# Editing a minibinder against a Thermoproteota 4Fe-4S ferredoxin

Target, a 4Fe-4S ferredoxin iron-sulfur binding domain protein: MASAPQPKYLRVIDLGACIGCGACEAVCDFLHDGRPFIKVYRTSLGLDIPLSCFHCSKAPCVEVCPTGAMTRDQSGAVYVEKSKCIGCLACLYACPFSIPELEPVLKVSSKCDLCKPLREMGLTPGCVSMCPAGAILYGEEALVYEAGKKRIAESMAKARFEALR

Starting binder, 69 residues: QSFHFHHHHEMRRQLRLLRRLARTVRRFVRRVRDEDDDDEAIQHAKHMIEHFLVLVKMFMKKYGIHHFQ

Predicted starting complex, target first:
């Protein structure tokens, strides 16, 4: 009998709820000493889009890492174990979103770690907690999927109600 | 000299970030109060406040601030 894997945790950004305020970037900036790993980008369509690591299930950055420094914890968060990192940046070039960056002092790869130190203290990631629009969903995968579906249903109900008026 | 300059500059920058986050929390708390929002919004406001206080404690510890009223 195979043991069940630990539930994967997801952090999902609901762009429909996002107001573009940048609180997520500010708290991430604070937590990472001037290097935020969630950043708000103004797009050509005039929308402000927060972007950060997706913590992919099949992560090219993990697969390409020659030392095992780019790895995954039990929650499914992809992070850099800095003591093993040699700074080759293969992870950056393998990531389709170009997420990993070189940290210039330690010369190691760096990216969002889903606030691993806060999670070890029993806290939620800073970007989730500080979002005033509640646009960043976080939790066990099944619960996040269900919350997302409920939000879509509410949005569709509102559109039907307004179309009837 | 450059070392000391970096520490003071970084502390002030982090304080500006905390002030920005405080404004975010304050605005959300006011909105929840003024719009008589549901229990989910009230719980989120509570989590924002609690998390913000953790950030303040981390700031005070990082920069050696031991007394706070």
């Amino acid at each position: 009998m195979a043991s069940a894997p630990q539930p994967k945790y997801l952090r999902v950004i609901d762009l429909g709820a996002c107001i573009g305020c940048g609180a997520c970037e500010a708290v991430c900036d604070f937590l990472h000493d001037g290097r935020p790993f969630i950043k708000v980008y103004r797009t050509s369509l005039g929308l402000d889009i927060p972007l950060s690591c997706f913590h992919c299930s099949k992560a090219p950055c993990v697969e390409v890492c020659p030392t095992g420094a780019m790895t995954r914890d039990q929650s499914g968060a992809v992070y850099v174990e800095k003591s093993k990192c040699i700074g080759c940046l293969a992870c950056l070039y393998a990531c389709p979103f170009s997420i990993p960056e070189l940290e210039p002092v330690l010369k190691v790869s760096s990216k969002c770690d889903l606030c691993k130190p806060l999670r070890e203290m029993g806290l939620t990631p800073g970007c989730v907690s500080m979002c005033p629009a509640g646009a960043i969903l976080y939790g066990e995968e099944a619960l996040v999927y269900e919350a997302g579906k409920k939000r879509i249903a509410e949005s569709m109900a509102k559109a039907r109600f307004e179309a009837l008026r | 000299q450059s070392f000391h300059f970096h520490h003071h500059h970084e502390m002030r920058r982090q304080l500006r970030l905390l002030r920005r986050l405080a404004r975010t929390v304050r605005r959300f708390v006011r909105r929840v109060r003024d719009e008589d929002d549901d229990d989910e919004a009230i719980q989120h406001a509570k989590h924002m406040i609690e998390h913000f206080l953790v950030l303040v404690k981390m700031f005070m510890k990082k920069y050696g601030i031991h007394h706070f009223q």

The target site combines nonpolar residues (A23, A26, V27, F30, L31, L123, M130, P132) with acidic D29 and D33. Two binder helices lie against it.

Every statement about binding here rests on calculations from predicted structures, with nothing measured. Each design edits the parent, the best binder so far, and edit positions always refer to the binder.

## F to L at position 59

Problem: F59, on helix 2, rests against target F30. How does a smaller nonpolar side chain fare?

Solution: Computed binding goes down, and the parent stays. L59 still meets target F30, but binder V25 and H51 lose contact with target M130. Ring against ring may be the better fit.

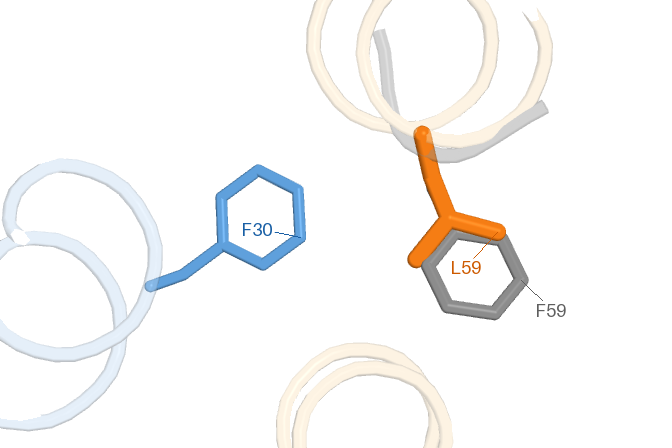
F to L at position 59 beside target F30, with the old side chain gray, the new orange and the target blue. Only one of the repeated predictions is pictured each time, with dashes for its possible hydrogen bonds; the discussion ignores those that don't recur across predictions.

## L to I at position 18, F to L at position 52

Problem: L18, on helix 1, touches target F30, while F52, on helix 2, grazes target M130. What follows when both change but stay nonpolar?

Solution: Computed binding drops sharply, with no reliable placement of the binder. Neither edit is kept, and their effects cannot be separated here.

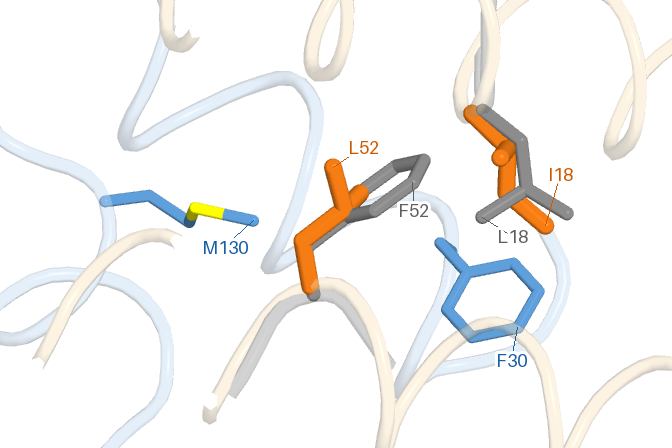
L to I at position 18 and F to L at position 52, with target F30 and M130.

## T to M at position 24

Problem: T24, on helix 1, sits against target P132. What does a longer side chain do?

Solution: It sends computed binding far down, so T24 stays. The modelled complex is uncertain, but methionine may be too long for this space.

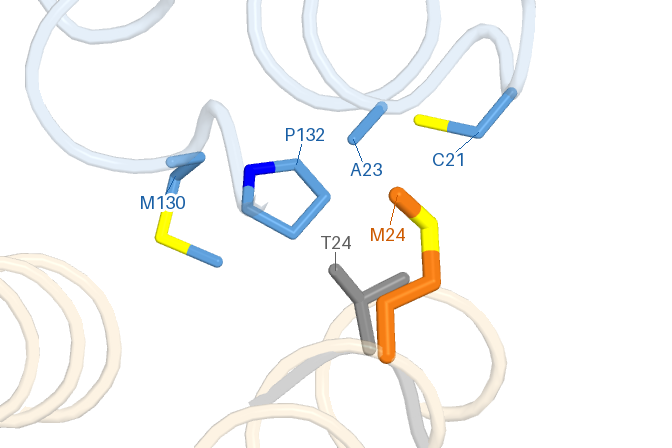
T to M at position 24, overlaid on the parent's pose, with target A23, M130 and P132.

## L to Q at position 21, V to T at position 54

Problem: L21, on helix 1, contacts target A23, A26, V27 and M130. V54, on helix 2, meets target L123. What if both become polar?

Solution: Computed binding falls steeply, and both edits are discarded. No dependable arrangement emerges. Burying polar groups against nonpolar surface is probably costly, though either edit could be responsible.

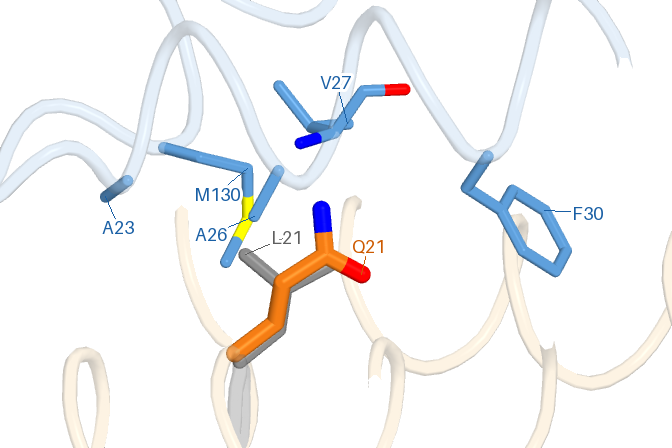
L to Q at position 21, overlaid on the parent's pose, with target A23, A26, V27 and M130.

## H to Y at position 44, F to Y at position 52

Problem: On helix 2, H44 hydrogen-bonds to the backbone of target C131, and F52 brushes target M130. How do tyrosines compare?

Solution: The parent stays, as computed binding goes far down. The binder's position is unresolved, and either larger ring might crowd the interface.

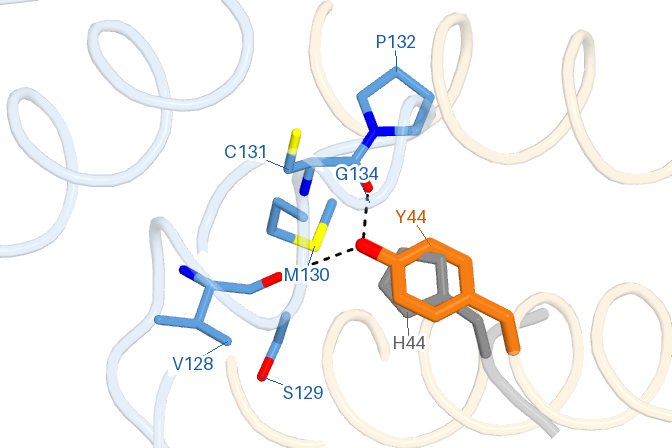
H to Y at position 44, near target S129, M130, C131 and P132.

## V to D at position 54

Problem: V54 lies against target L123. What happens with an acid here?

Solution: Computed binding plunges, and valine is retained. The prediction offers no trustworthy contacts, but a carboxylate beside leucine would probably lose water without gaining a partner.

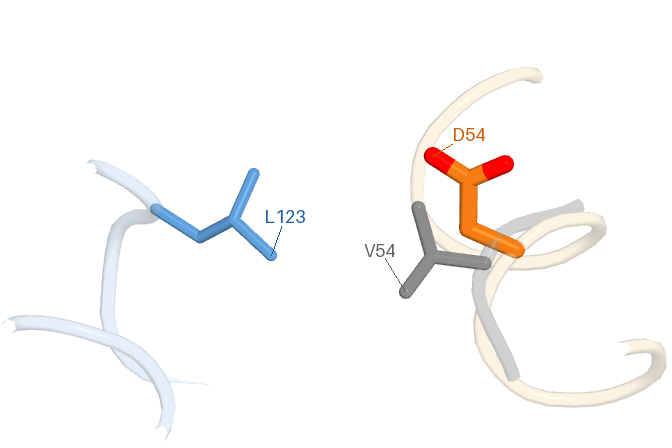
V to D at position 54, overlaid on the parent's pose, with target L123.

## V to L at position 25

Problem: V25, on helix 1, touches target M130. What difference does an extra carbon make?

Solution: Computed binding goes down heavily, so V25 stays. No clear docking is predicted. Since both residues are nonpolar, size or shape is the likely cause.

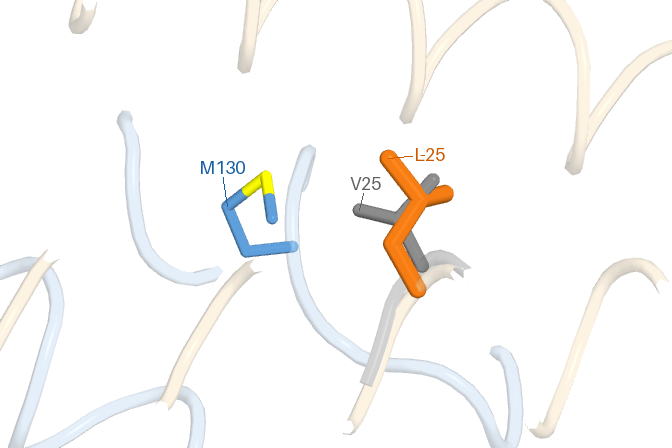
V to L at position 25, beside target M130.

## L to Y at position 18

Problem: L18 leans on target F30. How does an aromatic replacement fare?

Solution: A large fall in computed binding leaves the parent in place. The geometry is unreliable, though tyrosine's rigid ring and hydroxyl may not fit where leucine does.

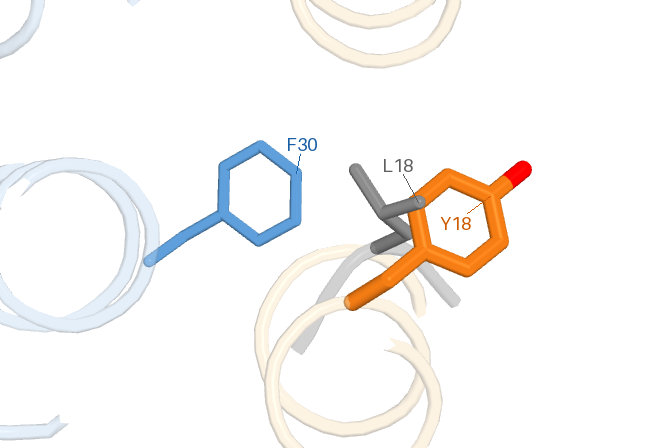
L to Y at position 18, beside target F30.

## Q to K at position 14

Problem: Q14, on helix 1, touches target F30 and hydrogen-bonds to its backbone and to target D33. What does a positive charge change?

Solution: Computed binding goes up, and this design becomes the parent. K14 preserves both interactions with target F30, and now lies against target D33 and forms a salt bridge with it. Adding charge pairing while keeping the backbone bond probably explains the gain.

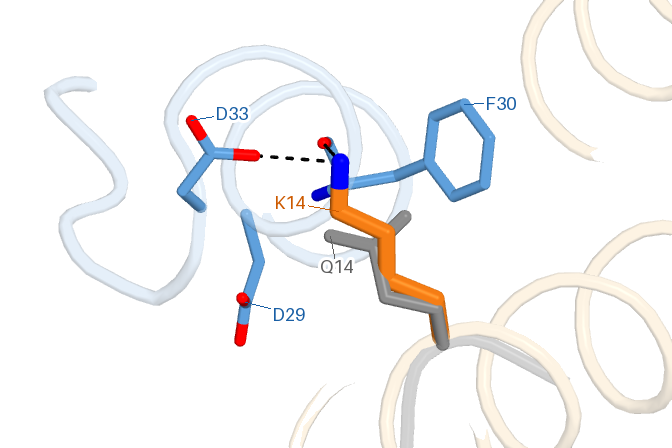
Q to K at position 14, with target D29, F30 and D33.

## R to N at position 13

Problem: R13, on helix 1, forms a salt bridge with target D29. What happens with a shorter, neutral residue?

Solution: Computed binding holds about level, and the parent keeps R13. N13 scarcely reaches target D29, and binder V25 loses contact with target M130. This bridge seems dispensable, perhaps because water competes for the charges.

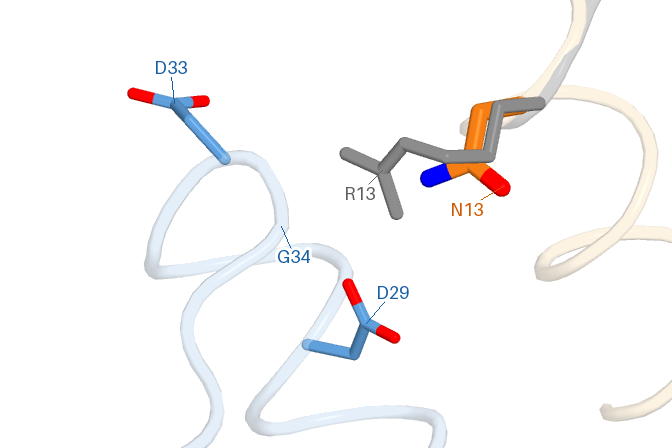
R to N at position 13, with target D29, D33 and G34.

## K to L at position 14, H to V at position 44

Problem: K14 pairs with target D33 and bonds to target F30's backbone, while H44 bonds to target C131's backbone. How do nonpolar replacements compare?

Solution: Computed binding sinks far below the parent's, with no credible complex, and both edits are dropped. Neither new side chain can hydrogen-bond, a plausible cause, but their separate shares are unknown.

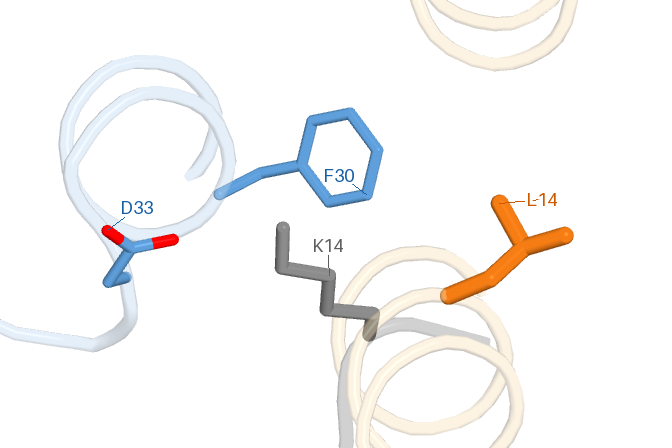
K to L at position 14, with target F30 and D33.

## M to F at position 48

Problem: M48, on helix 2, nestles against target M130 and P132. What does a ring do here?

Solution: Computed binding goes down sharply, and M48 stays. F48 touches the same residues. Binder F52 and L55 gain contact with target M130, and binder H51 bonds to target T124. However, binder V25 and H51 leave target M130, and binder V54 leaves target L123. The rigid ring may shift the packing in ways the new contacts cannot offset.

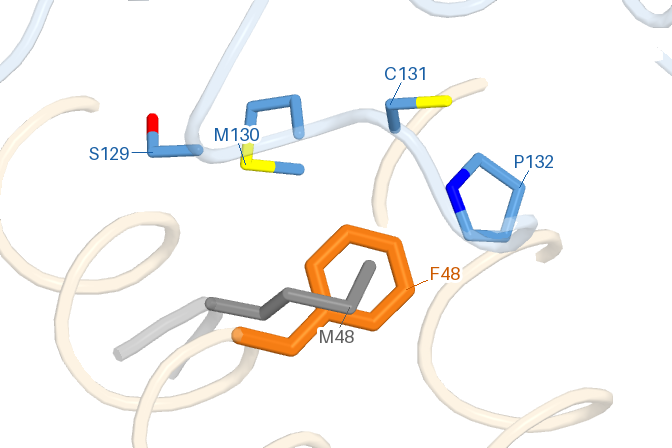
M to F at position 48, with target S129, M130, C131 and P132.

## K to Y at position 14

Problem: K14 engages target F30 and D33. How does tyrosine, with a ring and a hydroxyl, compare?

Solution: Lysine stays, because computed binding drops a long way. The binder cannot be placed with confidence. Lost charge is probably only part of the reason, since neutral glutamine supports a defined interface here, so the ring's bulk may matter too.

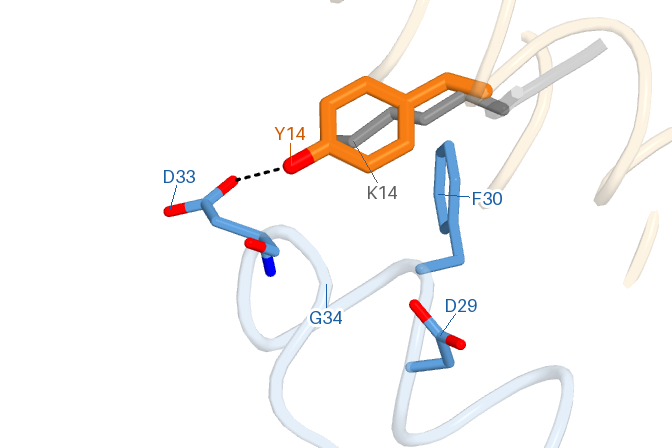
K to Y at position 14, with target D29, F30 and D33.

## K to H at position 14, L to M at position 55

Problem: K14 contacts target F30 and D33. L55, on helix 2, lies in the patch formed by target V27, F30 and L31. What do these edits do together?

Solution: They drive computed binding far down and are set aside. No convincing arrangement appears. Short, mostly neutral histidine may miss the salt bridge, but methionine could also disturb the packing.

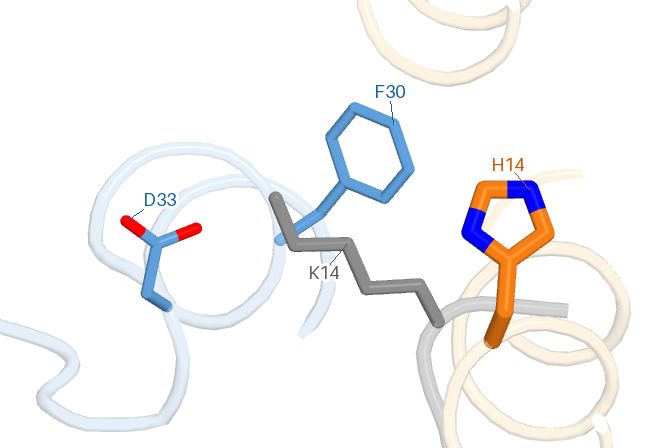
K to H at position 14, overlaid on the parent's pose, with target F30 and D33.

## L to R at position 17

Problem: L17, on helix 1, touches target A26, D29 and F30. How does arginine fare among these mixed neighbors?

Solution: Computed binding falls markedly, and L17 remains. The contacts are uncertain, but covering target A26 and F30 may be worth more than a possible pairing with target D29.

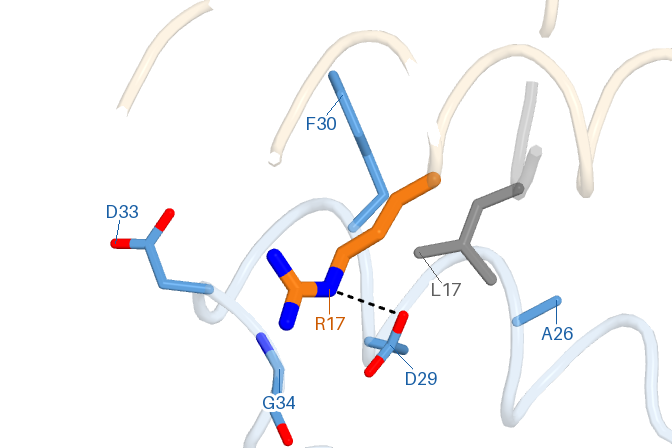
L to R at position 17, with target A26, D29, F30 and D33.

## L to R at position 55

Problem: L55 sits among target V27, F30 and L31. What does a long, charged side chain do?

Solution: Computed binding goes far down, leaving the parent unchanged. The prediction settles on no firm placement, plausibly because this nonpolar patch cannot compensate for burying a charge.

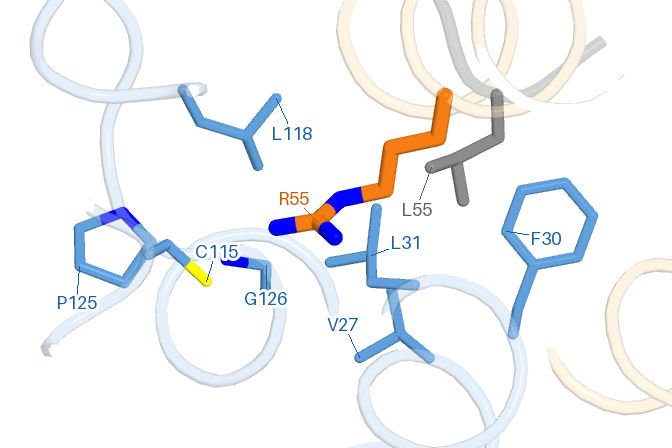
L to R at position 55, overlaid on the parent's pose, with target V27, F30, L31 and L118.

## T to V at position 24, H to L at position 51

Problem: T24 touches target P132. H51, on helix 2, contacts target G126, S129 and M130 and hydrogen-bonds to target T124's backbone. What if both become nonpolar?

Solution: Computed binding goes up, and both edits are kept. V24 touches target A23 as well as P132. L51 gives up the hydrogen bond, keeps the other contacts and reaches target L118. Binder E50 and F52 now rest against target L123 and M130 respectively, while binder L21 loses target A23. Better nonpolar packing with little change in size is a likely reason, although neither edit can be credited alone.

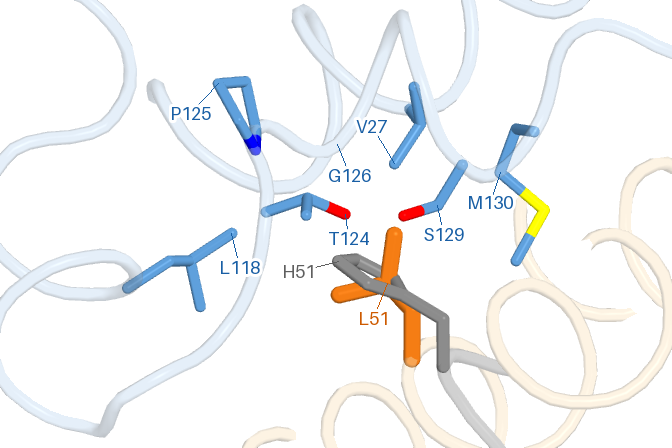
H to L at position 51, with target L118, T124, G126, S129 and M130.

## The resulting binder

The best design overall: QSFHFHHHHEMRRKLRLLRRLARVVRRFVRRVRDEDDDDEAIQHAKHMIELFLVLVKMFMKKYGIHHFQ

It carries Q to K at position 14, T to V at position 24 and H to L at position 51. Its computed binding is far above the starting design's, and its interface is predicted with confidence.

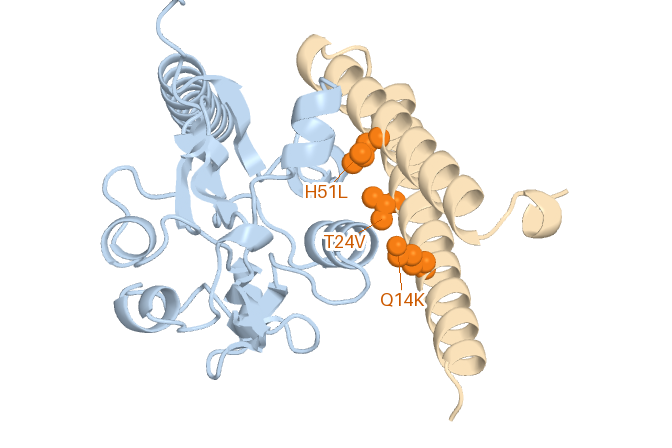
The whole final complex, with the target pale blue, the binder pale orange and the side chains that differ from the start as orange spheres.

## What this target wants

The predictions favor a closely fitted nonpolar face. Binder L17, L18, L21, L55, M58 and F59 cover the target helix around F30. Binder V24, V25, F28, M48, L51, F52 and V54 cover the region around target L123, M130 and P132, with V24 and L51 supported only as a pair.

Among polar contacts, they favor lysine at position 14, which reaches both target D33 and the backbone of target F30. Binder R20, R31 and H44 also bond to the target backbone, though their individual value is untested, while the salt bridge at position 13 appears optional.

The predictions disfavor arginine at positions 17 and 55, aspartate at 54, tyrosine at 14 and 18, and replacing the ring at 59 with leucine. They also warn against extra bulk even when it is nonpolar, as with methionine at 24, leucine at 25 and phenylalanine at 48.